The starting design is a 64-residue minibinder with three helices, set against a site-specific integrase from Betaproteobacteria.

Target sequence: MFETLFTRPHALAAHTLAPCVESRKRFLVHCQELGYPPKSIRKIAWVLLVFSQSMDLSRPRLITHEEIAFAVDHRIRLVRSERTNESRSSRRLFIHTATAWLRFLGRLEERHPTREPFVRYVEHYVDFMRDQRGLSPATISNCRDEIGHFLAMVCRPDRAIDALTIHDVDTYLAYQGNRGWSRASLHALASTLRNFFRYAEGQGWVGYQRCVRH

Starting binder: MKNKFKDYDDMFDFSEDLAKDLKKNYGDDEKKMFDTMKKVFKKKGLSDEIADEAFVNVSDNLKD

Predicted complex (target, then binder):
């Protein structure tokens, strides 16, 4: 696998000798089978290389989403000046790729299905994105994660999906803005969540009162 | 430490430009290119490990 992606001796050696080599190869083969272009697979390979060096994955255990975020943020801090804002595009790439990899390996501590009652709605939208819009697997994976995190944050046990409104999106975006997300990243997230809400309205999952609230 | 990057994207842009200059100066001598990149990164307060990751990221994009 690495020999087909990398031609220079230094890069080939780095990918081959880094931790978790077989599980990294398996995920890259999986991405290839899903139809990812070689350029995307090379970028994924590089992220896996860096992440495998940033966290001890040698022992069989489940890894939480919080552990992934901590490892990514720690790694970014090693590169970033203390006086500059963190780039959300790079952070998103690291988190989404590491999450997808660990999920593929069955080593991610998933949000329990019974604790995330909206998973079926997210998967329904994922199927729509794949089947009707022809979006890339990478784009779909990013959208799944963003929508899943939003719903996990704003939906409580006593609040059904049909009670969600655009105000919940605005509140969530304000929360992420306070966590240091750039304006560009917030615009992308807002677009993702707005597209999901439009789909959900068409499916009858949410009540429509948006025109009254602006 | 003040000379560190703004973010990973800044590091990638810097490393790509540096790698182009190193290839011009050293051809395909990856050892010299990487050794020089390590020295530059050390002056920025960054470890050899970070320099290695940056070099891996950009080196396969260098045309022969």

The binder's opening loop runs along target residues Val79 to Ser87, and its first helix meets target Trp46 and Arg75. Its second helix touches target His10, while its third spans both the Trp46 surface and the region around target Arg8. All structures and binding outcomes here are computed, not measured. Each mutant is compared with the reference, the best design so far.

Binder Glu53, in the third helix, forms a salt bridge with target Arg75, touches Val50 and hydrogen-bonds through its backbone to Trp46. How does p.Glu53Lys affect affinity?

Predicted affinity falls sharply, and the mutant has no reliable placement. Reversing the charge probably turns attraction to Arg75 into repulsion.

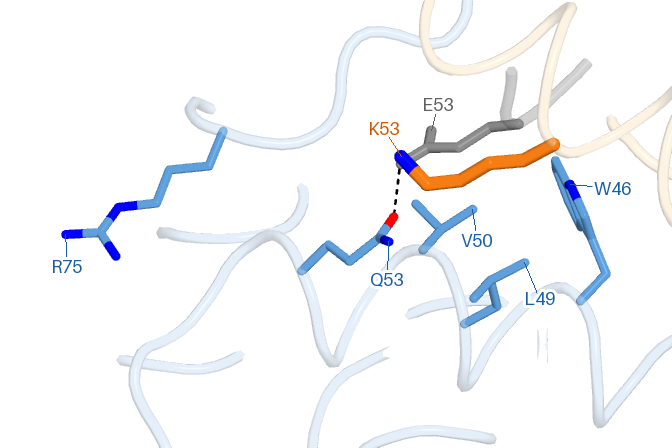
The p.Glu53Lys site, with the old side chain gray, the new one orange, and target Trp46, Val50 and Arg75 among the blue residues. The close-ups each come from a single predicted structure, whose polar contacts are dashed; only those that persist from model to model count as bonds in the text.

Binder Phe5, in the opening loop, rests on target Val79 and pairs its backbone with those of Val79 and Ser81. Is binding tighter, looser or the same with p.Phe5Trp?

Much looser, by prediction, with no dependable pose. The larger ring may disturb the backbone pairing.

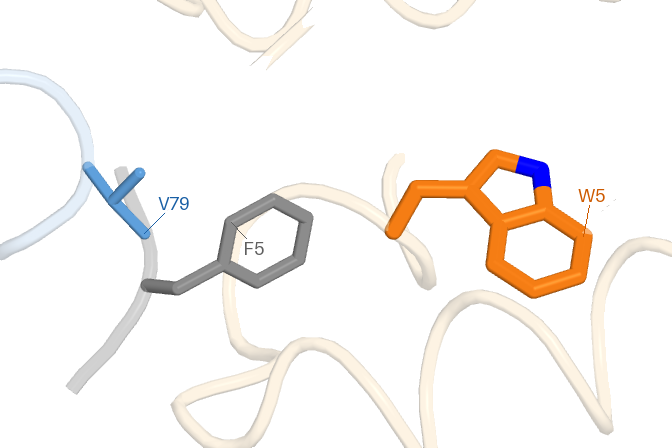
The p.Phe5Trp mutant overlaid on the reference pose, beside target Val79.

Binder Lys6 touches target Thr84 and hydrogen-bonds to it through the backbone. What happens to binding if p.Lys6Tyr is introduced?

Modelled binding drops steeply, and the arrangement becomes uncertain. An aromatic ring may fit this loop contact less well than flexible lysine.

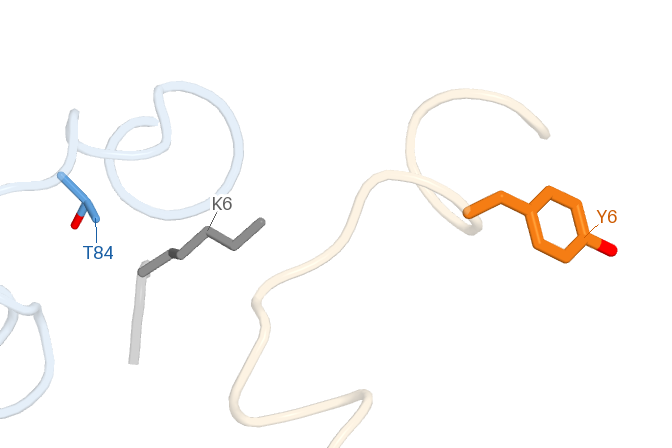
The p.Lys6Tyr mutant overlaid on the reference pose, beside target Thr84.

Binder Asn61, in the third helix, has no consistent contact with the target. What does p.Asn61His do to affinity?

Computed affinity decreases greatly, and no trustworthy pose emerges. The contacts do not explain this loss.

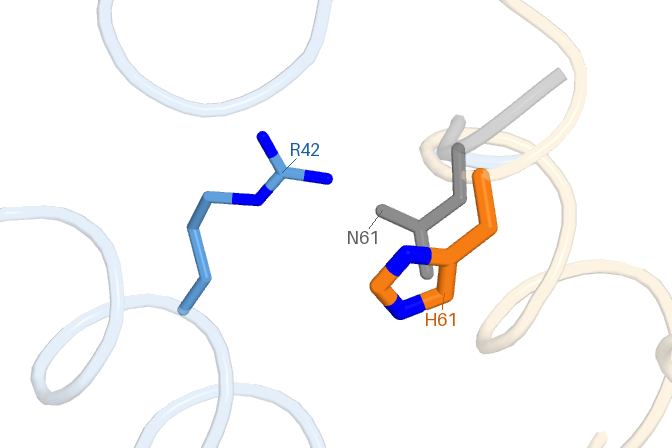
The p.Asn61His mutant overlaid on the reference pose, near target Arg42.

The change p.Phe5Met replaces the binder ring lying against target Val79 with a flexible chain. Tighter, looser or the same?

Far looser in the prediction, with the binder's position unresolved. Since tryptophan also fares badly, phenylalanine's shape seems to matter beyond its hydrophobicity.

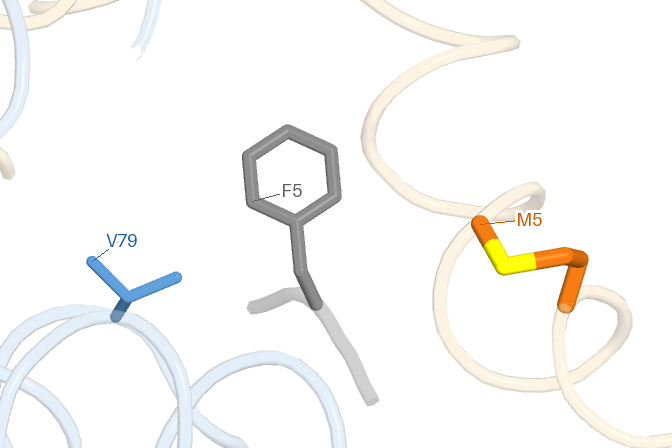
The p.Phe5Met mutant overlaid on the reference pose, beside target Val79.

Binder Lys4 lies along target Val79, Arg80 and Ser81. How does binding respond to p.Lys4Asn?

Binding is expected to decrease, and the mutant cannot be placed with confidence. Asparagine may be too short and polar to replace the packing of lysine's long chain.

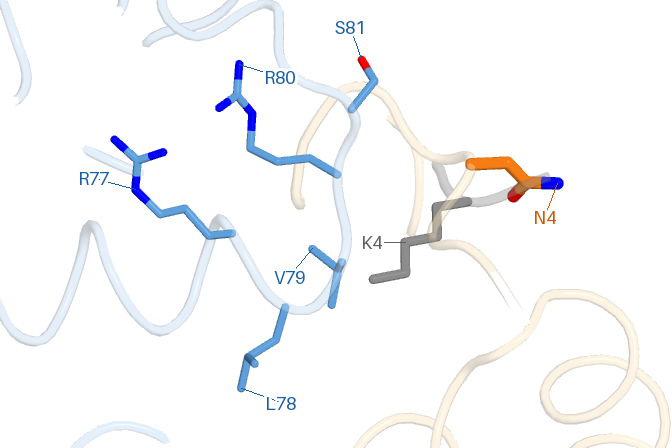
The p.Lys4Asn site with target residues Arg77 through Ser81.

Binder Glu30, in the second helix, touches target His10 and hydrogen-bonds to its backbone. What is the effect of p.Glu30Gln on affinity?

Predicted affinity is much lower, with no settled pose. Glutamine is similar in size, so the negative charge probably matters, perhaps for that hydrogen bond or for attracting nearby target Arg8.

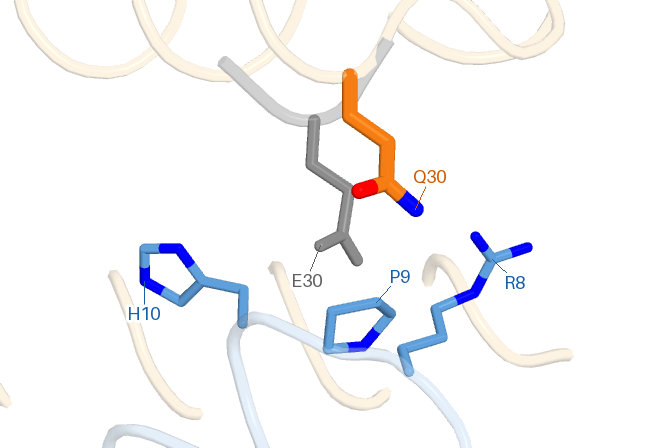
The p.Glu30Gln mutant overlaid on the reference pose, with target Arg8, Pro9 and His10.

Binder Ser59, in the third helix, hydrogen-bonds through its backbone to target Arg8. Does p.Ser59Asp tighten binding, loosen it or leave it alone?

It tightens predicted binding, and this mutant becomes the reference. Asp59 only grazes Arg8, which now bonds to the backbones of binder Phe55 and Val58. The arginine loses its links to binder Asp28 and Leu62 but also leaves the like charge of binder Lys23. The added acid may help by favoring this rearrangement.

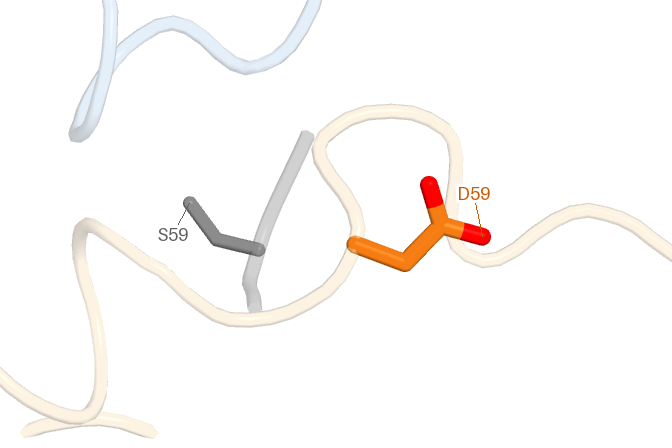
The p.Ser59Asp site, with the earlier binder overlaid on the mutant's pose and no target residue near enough to draw.

In this reference, binder Glu53 touches target Val50 and pairs with Arg75. What becomes of binding with p.Glu53Leu?

Modelled binding decreases. Leu53 nestles against target Leu49, Val50 and Gln53, and its backbone bonds to Trp46, but the pose shifts and binder Phe5 loses its backbone pairing with target Val79. The new packing apparently cannot repay that loss and the missing salt bridge.

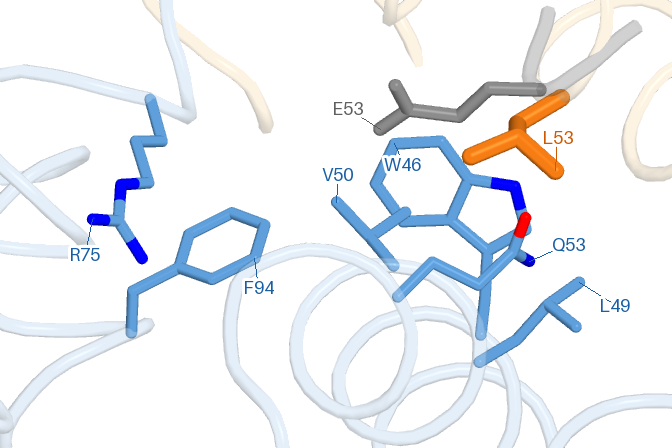
The p.Glu53Leu site with target Trp46, Leu49, Val50, Gln53 and Arg75.

Binder Tyr8, in the first helix, sits among target Trp46, Arg75, Ile76, Val79 and Phe94. How does p.Tyr8Asp alter affinity?

Computed affinity plunges, leaving no credible pose. A small, charged residue probably leaves this largely hydrophobic pocket unfilled and is costly to bury.

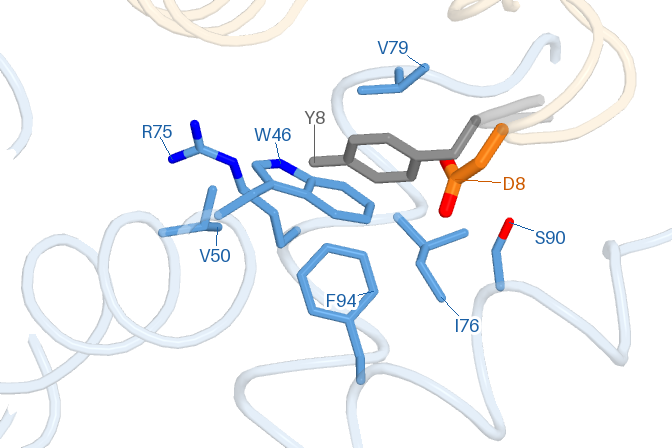
The p.Tyr8Asp mutant overlaid on the reference pose, with target Trp46, Arg75, Ile76, Val79 and Phe94.

The change p.Glu53Trp puts a large ring where the binder's glutamate meets target Val50 and Arg75. Is the verdict tighter, looser or the same?

Much looser, as modelled, with no reliable placement. Tryptophan gives up the salt bridge, as leucine does, and its bulk may also crowd the site.

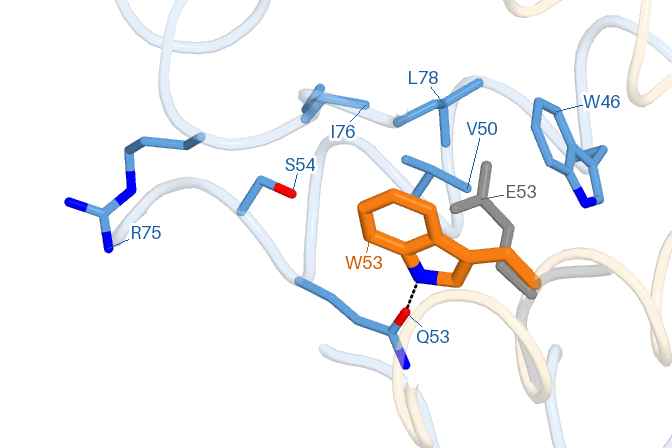
The p.Glu53Trp site with target Trp46, Val50, Gln53, Arg75 and Leu78.

Binder Ile50, in the third helix, leans on target Val79. What happens to binding with p.Ile50Leu?

Predicted binding weakens greatly, and the pose is uncertain. The two residues differ only in branching, which suggests a demanding fit, though the contacts hardly explain so large an effect.

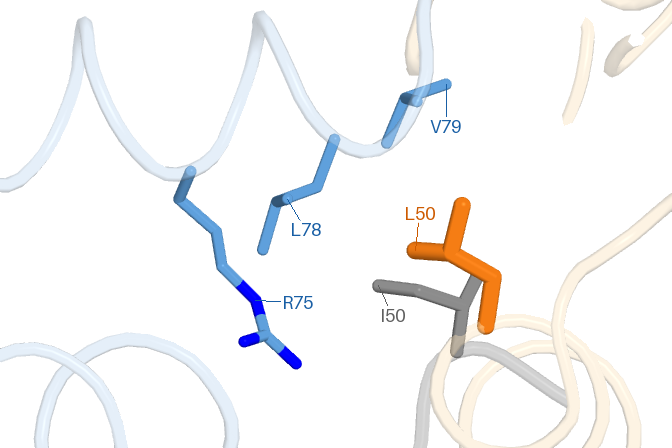
The p.Ile50Leu site with target Arg75, Leu78 and Val79.

Binder Asn57, also in the third helix, lies against target Trp46. How does p.Asn57Tyr affect affinity?

Predicted affinity increases, and this mutant, which retains Asp59, becomes the reference. Tyr57 still contacts Trp46, plausibly offering it a broader, aromatic surface. Binder Asp59 now touches target Arg8 and Ala11, and binder Asp60 gains contact with target Arg42, while the backbone bonds from binder Phe55 and Val58 to Arg8 disappear.

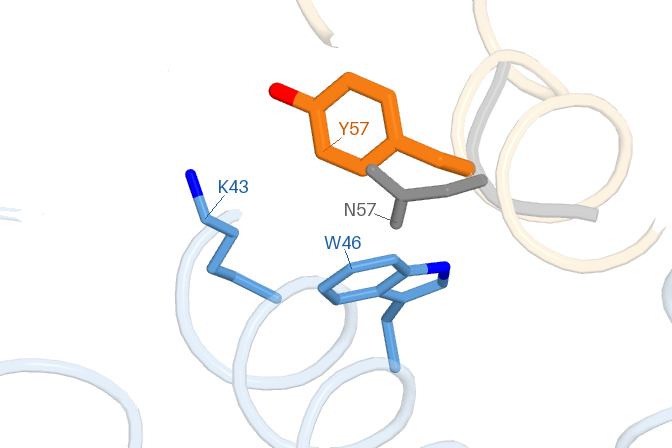
The p.Asn57Tyr site with target Lys43 and Trp46.

With Tyr57 present, binder Glu53 pairs with target Arg75, touches Val50 and bonds through its backbone to Trp46. Is p.Glu53Leu tighter, looser or the same in this setting?

Looser, according to the prediction. Leu53 keeps the backbone bond and contacts target Trp46, Leu49 and Val50, but the pose shifts and binder Phe5 loses its pairing with both target Val79 and Ser81. The salt bridge may help keep the whole binder in register.

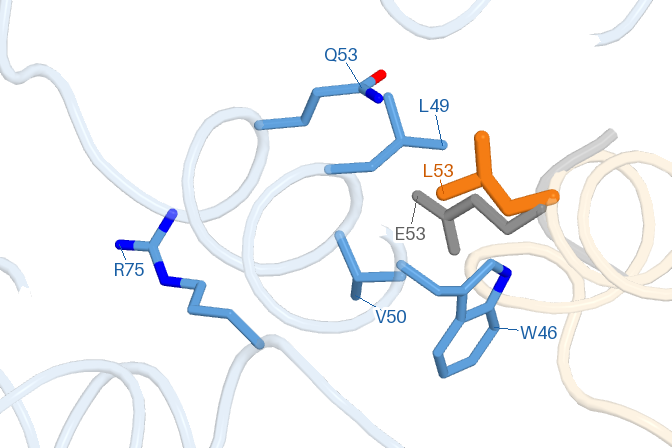
The p.Glu53Leu site with target Trp46, Leu49, Val50, Gln53 and Arg75.

Binder Met33, in the second helix, only brushes target Arg8. If p.Met33Gln is introduced, what happens to binding?

Computed binding decreases sharply, although Gln33 hydrogen-bonds to Arg8. Binder Lys63 gains contact with target Thr7, and binder Val56 loses target Ala14. These small shifts leave the large drop unexplained; methionine may support the binder's own packing.

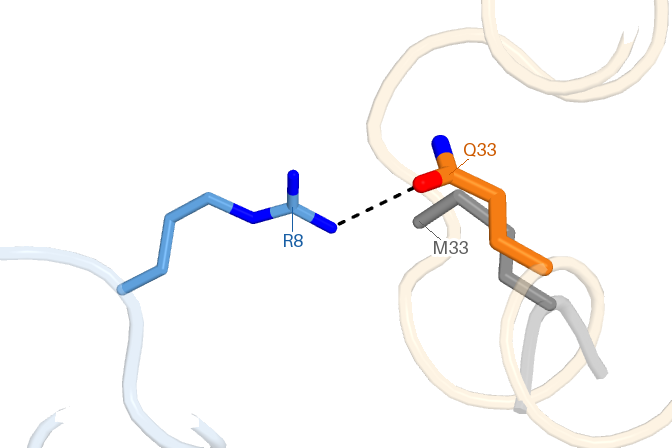
The p.Met33Gln site with target Arg8.

The best design overall is p.Asn57Tyr/p.Ser59Asp, which has a confidently modelled interface and is predicted to bind far better than the start.

Final binder: MKNKFKDYDDMFDFSEDLAKDLKKNYGDDEKKMFDTMKKVFKKKGLSDEIADEAFVYVDDNLKD

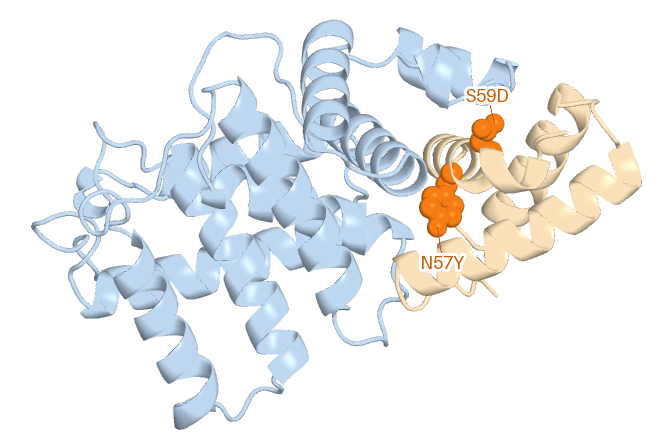
The final complex, with the target pale blue, the binder pale orange, and the side chains of p.Asn57Tyr/p.Ser59Asp as orange spheres.

The predictions favor a binder that covers the target's Trp46 and Val79 surface with well-fitted side chains: tyrosine at binder positions 8 and 57, phenylalanine at 5 and isoleucine at 50. Binder Phe12 and Val56 also contact this surface, though neither is varied. In the opening loop, they favor lysines at 4 and 6 and intact backbone pairing with the target. Near the target's arginines they favor acids, with binder Glu53 facing Arg75 and binder Glu30 and Asp59 close to Arg8.

They disfavor trading the Glu53 salt bridge for hydrophobic packing, or replacing binder Tyr8 with a small acid. They also caution against treating conservative swaps at binder positions 30 and 50 as harmless, or binder Met33 and Asn61 as free to change because they scarcely meet the target.